# Fitting a helical minibinder to LafD

A tryptophan sits on the helical face of LafD, a Photobacterium protein, offering its broad indole ring to a binding partner. The same face carries a tyrosine, a histidine, and stretches of leucine and methionine bordered by charged side chains. Our 63-residue minibinder lays two helices along it.

The target sequence: MMLNNTQVRQLTVQLNQSYKRKEWQTVRKIDKEIYSMLAELKQQPALAESLRRDILQLKKVHLAAMSACEIEKAHLGQMLAKFQSQREGVSEYQQVEMAGGFIR

The starting binder: MSEEEEFEEWRRLLRKLAKVFDALEEAKRAKEELDDDDGEGKEEKKKKLKRAYKKFERALDEF

Predicted complex (target, then binder):
Amino acid sequence: MMLNNTQVRQLTVQLNQSYKRKEWQTVRKIDKEIYSMLAELKQQPALAESLRRDILQLKKVHLAAMSACEIEKAHLGQMLAKFQSQREGVSEYQQVEMAGGFIR
Amino acid sequence: MSEEEEFEEWRRLLRKLAKVFDALEEAKRAKEELDDDDGEGKEEKKKKLKRAYKKFERALDEF
């Protein structure tokens, strides 16, 4: 299939929606499509140049998706640290009541 | 850097990201199971989330 600006812009919109909705399997699918696109463009430098502006925008959104992954890492890490704290407090038992009945 | 070199760098990055997104999706599902749980099996679900997070962390740190 011949790549065009509309297809690149559609990938960009879909990527932007998917990472913001945390639909990571959709992001993974889009990443595979980007990989295939770049492989095709390797053989078509004139086409790559004509699409350059839209490809750069796609890359910008892709970098934003990667930043969202780092943010999600921080959120999950904070949650796991809270679980670890709650488990240590439970070893001090029910007498402490874990600040109002935290889940074990 | 040439456009071809930029594209190849991006392709290398994309190859590595599959593990990141697979692990992140695993973590998301584990979190959803924990959020939906009304008390049964919480400790095992917390361990599942921790394992998924460690996969996600390792995959992300490879960059």
């Amino acid at each position: 299939m011949m790549l065009n600006n509309t297809q690149v812009r559609q990938l960009t919109v879909q990527l932007n929606q998917s990472y913001k909705r945390k639909e990571w399997q959709t992001v993974r699918k889009i990443d595979k499509e980007i990989y295939s696109m770049l492989a095709e463009l390797k053989q078509q430098p004139a086409l790559a140049e004509s699409l350059r502006r839209d490809i750069l925008q796609l890359k910008k959104v892709h970098l934003a998706a990667m930043s969202a992954c780092e943010i999600e890492k921080a959120h999950l890490g904070q949650m796991l640290a809270k679980f670890q704290s709650q488990r240590e407090g439970v070893s001090e038992y029910q007498q402490v009541e874990m600040a109002g009945g935290f889940i074990r | 850097m040439s456009e071809e070199e930029e594209f190849e760098e991006w392709r290398r990055l994309l190859r590595k990201l599959a593990k990141v997104f697979d692990a992140l999706e695993e973590a998301k599902r584990a979190k959803e199971e924990l959020d939906d749980d009304d008390g049964e099996g919480k400790e095992e679900k917390k361990k599942k989330l921790k394992r998924a997070y460690k996969k996600f962390e390792r995959a992300l740190d490879e960059f």

All structures and binding effects here are computed estimates that await testing at the bench. Each round edits the binder and compares the result with the current lead, the best design up to that point.

1. Is the effect of Lys31 to Met plus Leu60 to Phe on affinity positive, negative, or null? Negative, by prediction, so the starting design stays. In the first helix, Met31 keeps the target's Met79 and adds Phe83. In the second, Phe60 still touches the target's Glu70 but trades Lys73 for Cys69. That trade might be costly, though neither edit can be blamed separately.

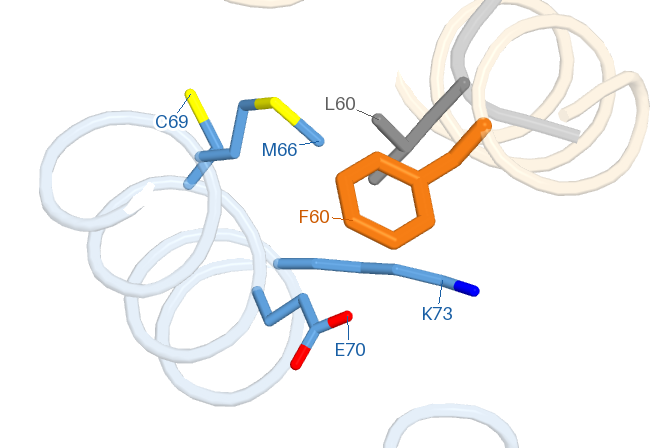
Leu60 to Phe beside the target's Met66, Cys69, Glu70 and Lys73, with the old side chain gray, the new one orange and target residues blue. Each close-up shows one of several predicted models, with close polar atoms joined by dashes; only those that persist from model to model count as bonds in the text.

2. Is binding impaired by Leu14 to Ala? Not at all; it is predicted to improve, and this becomes the current lead. Leucine in this first-helix position touches the target's Asp31, Ile34, Tyr35 and His62, while alanine reaches only Tyr35. Nearby, the binder's Trp10 picks up Met37 and Ile55, and its Leu17 meets His62. Removing bulk from a partly polar spot may let these neighbors settle better.

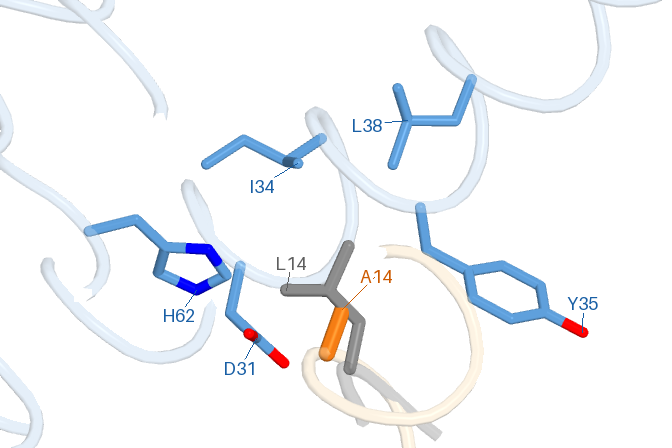
Leu14 to Ala among the target's Asp31, Ile34, Tyr35, Leu38 and His62.

3. How would Glu57 to Asp change the interaction with the target? The model says it would weaken it, so Glu57 stays. Both side chains lie against the target's Lys73, and aspartate even adds a salt bridge, so the contacts don't explain the loss. One possibility is that aspartate suits the binder's second helix less well than glutamate does.

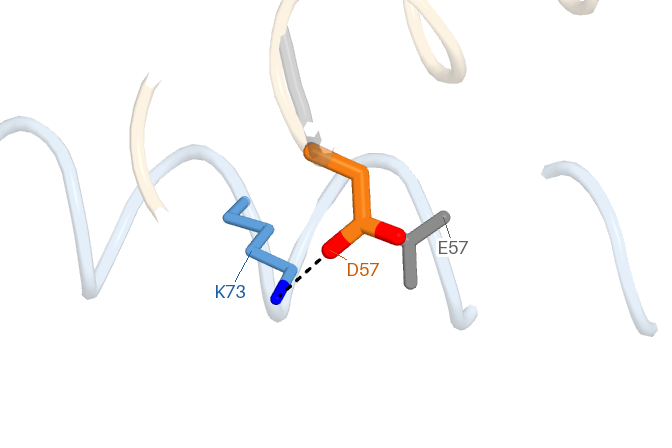
Glu57 to Asp next to the target's Lys73.

4. Is the variant with Phe7 to Glu and Glu57 to Trp a weaker or stronger partner? Much weaker, the prediction suggests, and it is dropped. In the current lead, Phe7 rests on the target's Leu38, Leu41 and Ala48, and Glu57 on Lys73. The variant has no reliable modelled placement, so we cannot read its contacts or tell which edit does the harm.

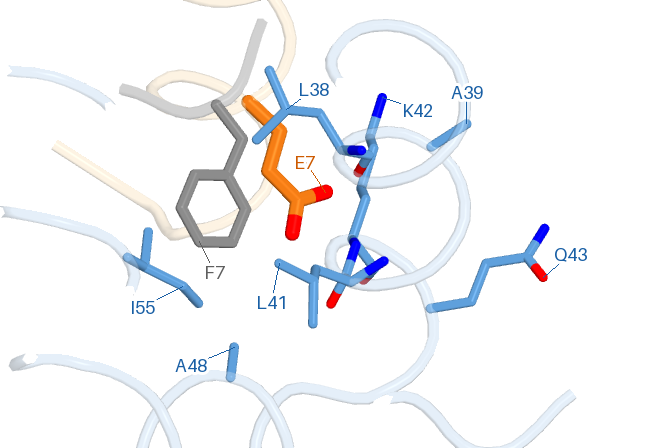
Phe7 to Glu, overlaid on the earlier design's pose, near the target's Leu38, Leu41, Lys42 and Ala48.

5. What is the binding consequence of Arg11 to Leu? Reduced binding is predicted, and arginine stays. Arg11, in the first helix, stretches across the target's Tyr35, Leu38 and Ala39 and hydrogen bonds to the tyrosine. Leucine loses both that bond and Ala39. A short, branched side chain probably lacks the reach for this surface.

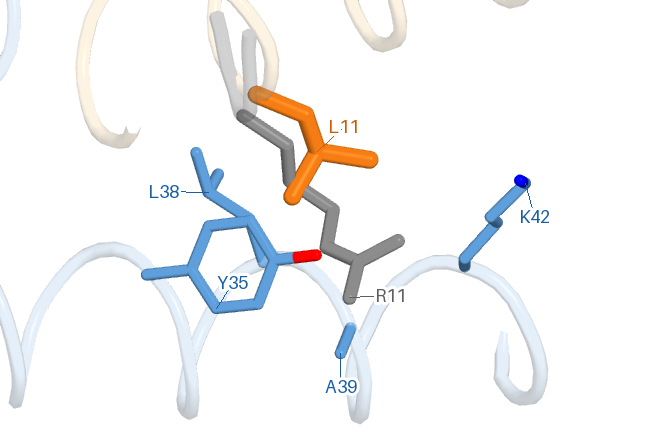
Arg11 to Leu by the target's Tyr35, Leu38, Ala39 and Lys42.

6. Does Trp10 to Phe have a positive, negative, or null effect on affinity? The computed effect is negative, so Trp10 remains. Both rings sit among the target's Ile34, Leu38, Ile55, Leu58 and Lys59. Tryptophan also reaches Met37 and hydrogen bonds to His62, which phenylalanine merely touches. The pocket seems to reward the larger ring and its NH donor.

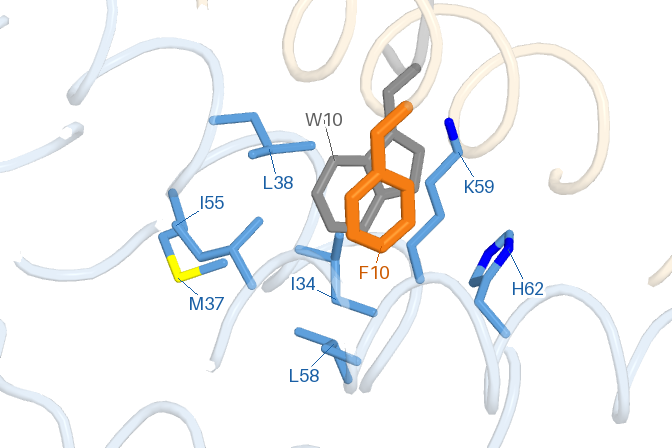
Trp10 to Phe among the target's Ile34, Met37, Leu38, Ile55, Leu58, Lys59 and His62.

7. Does Leu49 to Phe impair binding? No, predicted binding is enhanced, and the edit joins Ala14 in the current lead. From the second helix, leucine touches the target's Met79 and Leu80, whereas phenylalanine also covers Leu76 and Phe83. The ring likely fills this hydrophobic patch more completely. The binder's Tyr53 also gains a hydrogen bond to the backbone of the target's Lys73.

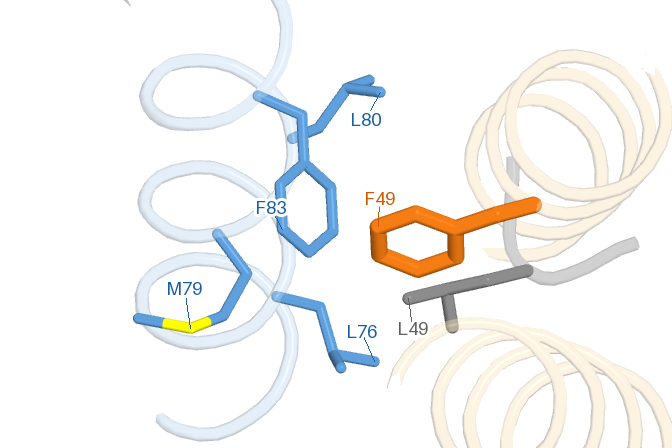
Leu49 to Phe against the target's Leu76, Met79, Leu80 and Phe83.

8. How would Leu60 to Met alter the interaction? It likely wouldn't, according to the model, and leucine is kept. Either side chain lies against the target's Cys69, Glu70 and Lys73. Methionine is similar in size and also nonpolar, so it plausibly does the same job.

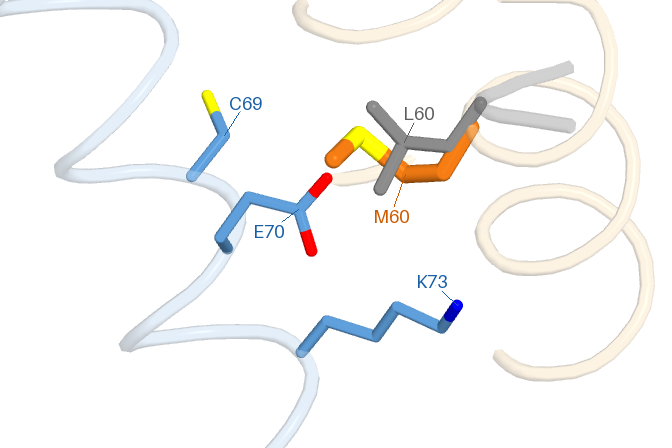
Leu60 to Met beside the target's Cys69, Glu70 and Lys73.

9. Do Trp10 to Phe and Lys28 to Arg together make a weaker or stronger partner? Far weaker in the prediction, and neither is adopted. Phe10 again gives up the hydrogen bond to the target's His62. Further along the first helix, the binder's Arg28 still leans on the target's Trp24 but lacks lysine's salt bridge to Glu72. Losing polar anchors at separate places may compound the damage.

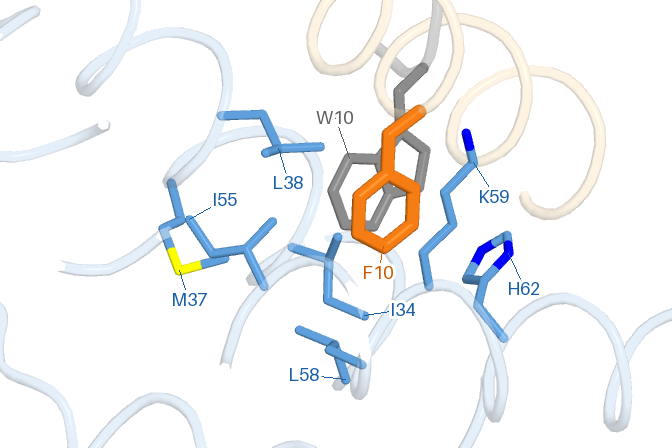
Trp10 to Phe with the target's Ile34, Leu38, Ile55, Leu58, Lys59 and His62 around it.

10. What does Ala14 to Leu mean for binding? A predicted reduction, so alanine stays. Leucine regains the target's Asp31, Ile34 and His62, but the binder's Leu17 leaves His62, and its Ala18 loses both a contact with the target's Arg28 and a backbone hydrogen bond to Asp31. This mirrors round 2 and suggests that leucine holds its neighbors off the surface.

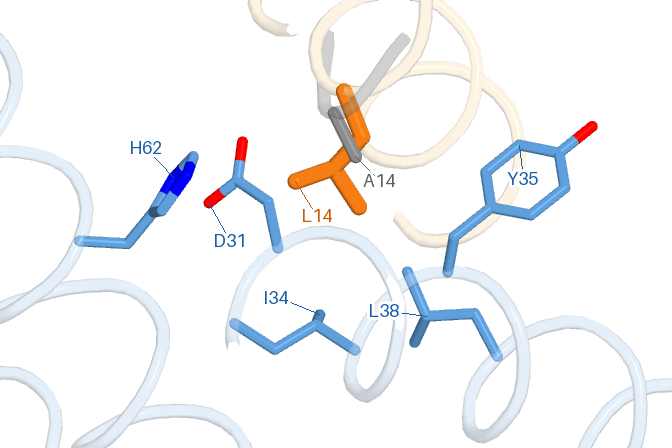
Ala14 to Leu among the target's Asp31, Ile34, Tyr35, Leu38 and His62.

11. Is the effect of Tyr53 to Asn positive, negative, or null? Negative for computed affinity, and the tyrosine is retained. Its ring spans the target's Lys73, Leu76, Gly77 and Leu80, with a hydrogen bond to the Lys73 backbone. Asparagine loses the bond and only grazes the patch. Glycine has no side chain, so it probably leaves room that a large ring fills well.

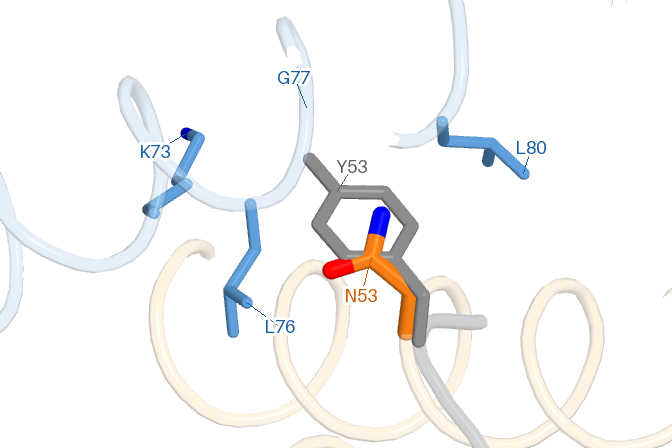
Tyr53 to Asn over the target's Lys73, Leu76, Gly77 and Leu80.

12. Is binding impaired by Phe21 to Ile? No, it is predicted to be roughly preserved, and the current lead stands. Midway along the first helix, isoleucine keeps the target's Trp24, Val27 and Arg28 while letting go of Asp31 and Cys69. The retained contacts may be the important ones, or new contacts from the binder's Leu13 and Lys16 to the target's Met66 may compensate.

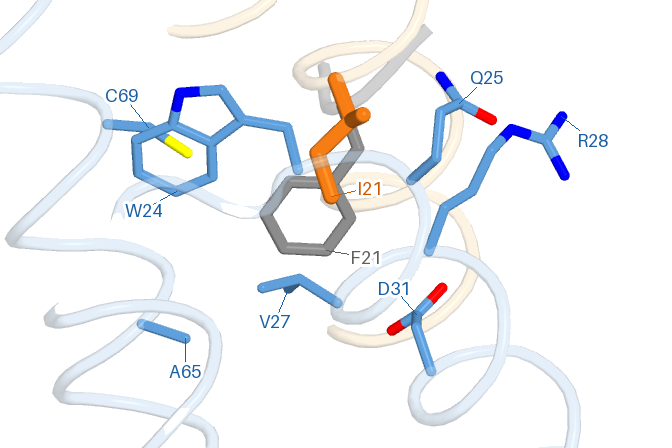
Phe21 to Ile near the target's Trp24, Val27, Arg28, Asp31 and Cys69.

13. How would Arg11 to Met with Asp22 to Glu change the interaction? Hardly at all in the model, so neither is carried forward. Met11 loses the hydrogen bond to the target's Tyr35 but, unlike leucine, still reaches Ala39, hinting that length matters more than the bond. Glu22 touches the target's Arg28 without aspartate's salt bridge, and the binder's Glu25 takes over that pairing. The edits could also be offsetting each other.

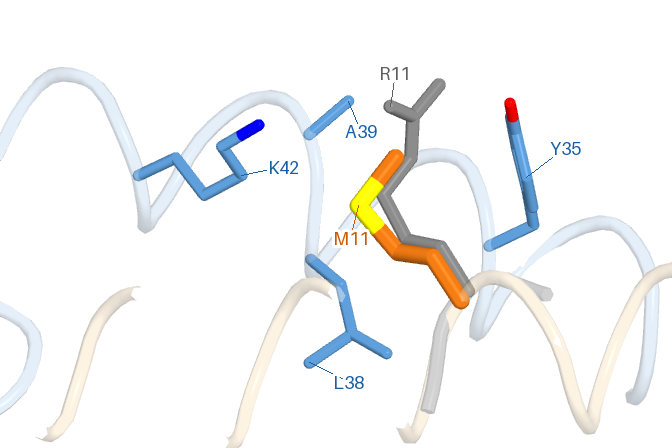
Arg11 to Met by the target's Tyr35, Leu38, Ala39 and Lys42.

14. Is the variant with Phe7 to Asp and Glu25 to Ile a weaker or stronger partner? Stronger, by prediction, and both edits enter the current lead. Asp7 keeps the target's Leu38 and exchanges Leu41 and Ala48 for a salt bridge with Arg52. Ile25 still touches the target's Gln25, without the former hydrogen bond, and adds nonpolar contact with Trp24. Either could drive the gain. An acid is evidently tolerated at position 7, so charge there is unlikely to explain round 4 alone.

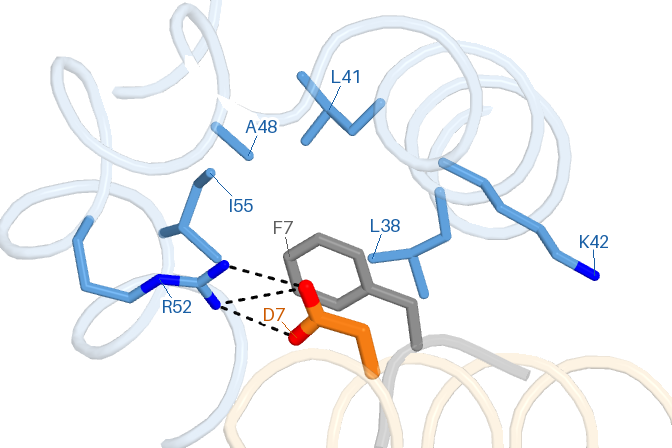
Phe7 to Asp near the target's Leu38, Leu41, Ala48 and Arg52.

15. What is the binding consequence of Glu6 to Phe with Arg11 to Leu? Lower predicted affinity, and both are set aside. Glu6 only brushes the target's Lys59, while Phe6 lies against Leu38, Leu41 and Lys42. Leu11 again falls short of Ala39. The binder's Glu3 also loses its salt bridge to the target's Arg52, and Asp7 leaves Leu38, so the helix's first turns may be displaced.

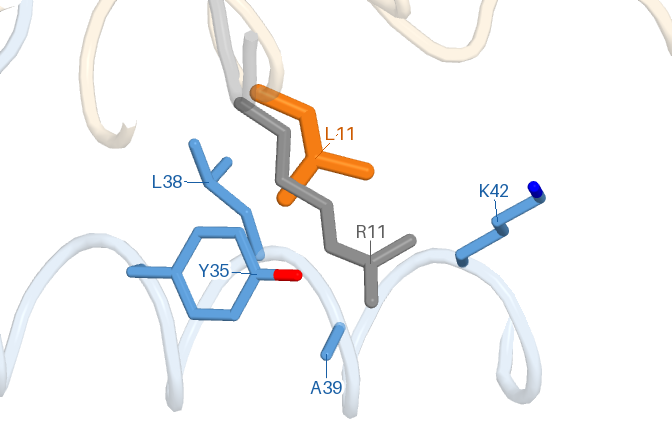
Arg11 to Leu alongside the target's Tyr35, Leu38, Ala39 and Lys42.

16. Is the effect of Lys28 to Arg alone positive, negative, or null? Essentially null as computed, and lysine stays. Arginine drops the target's Leu76 and approaches the similarly charged Lys22, but keeps Trp24 and, this time, the Glu72 salt bridge. Either long, positive side chain seems to serve, so this edit is probably not the sole cause of the drop in round 9.

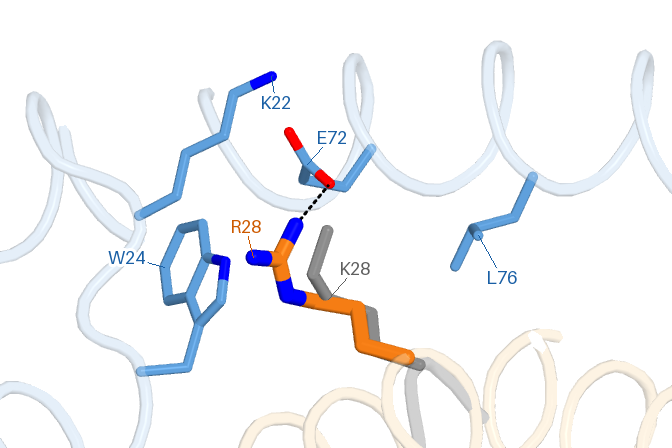
Lys28 to Arg among the target's Lys22, Trp24, Glu72 and Leu76.

17. Is binding impaired by Glu6 to Phe alone? Yes, severely in the prediction, and glutamate stays. Where Glu6 hardly meets the target, the ring now rests on Leu56 and Lys59. As in round 15, the binder's Glu3 loses Arg52 and its Asp7 loses Leu38. Wherever the ring lands, it seems to disturb these neighbors, though the contacts don't explain why it fares worse alone.

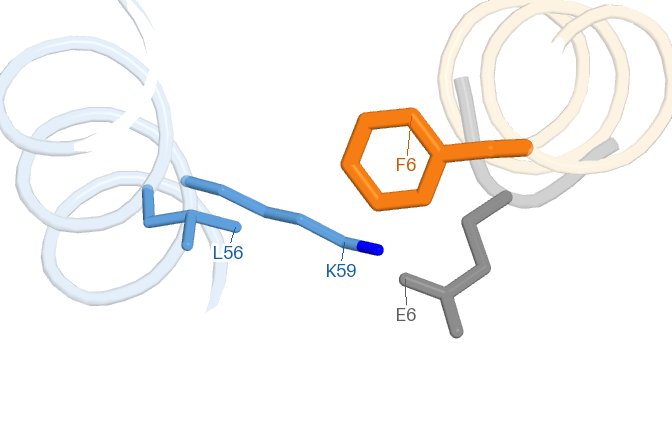
Glu6 to Phe beside the target's Leu56 and Lys59.

The best design is the lead from round 14, carrying Phe7 to Asp, Leu14 to Ala, Glu25 to Ile and Leu49 to Phe. It is predicted to bind far better than the start, with a confidently modelled interface.

Its sequence: MSEEEEDEEWRRLARKLAKVFDALIEAKRAKEELDDDDGEGKEEKKKKFKRAYKKFERALDEF

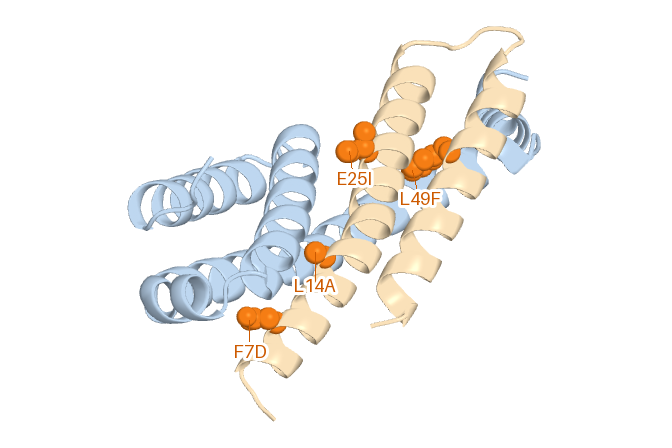
The final complex, with the target pale blue, the binder pale orange and the side chains that differ from the start as orange spheres.

So what does LafD want from a binder? The predictions favor large aromatics at the main anchors: Trp10 in the pocket by the target's His62, Phe49 on the patch around Met79 and Phe83, and Tyr53 over Gly77. They favor a small residue at binder position 14 and a long one at 11, reaching across the target's Tyr35 to Ala39. Nonpolar side chains suit positions 21 and 60, with some latitude in shape.

Around these anchors, the favored design pairs opposite charges: binder Glu3 and Asp7 with the target's Arg52, and binder Lys28 with Glu72. Asp7 and Ile25, which rests on the target's Trp24, are supported only as a pair. The predictions argue against phenylalanine at binder positions 6 and 10, leucine at 11 and 14, asparagine at 53 and aspartate at 57. Above all, they warn against adding bulk that gains contacts at the expense of its neighbors.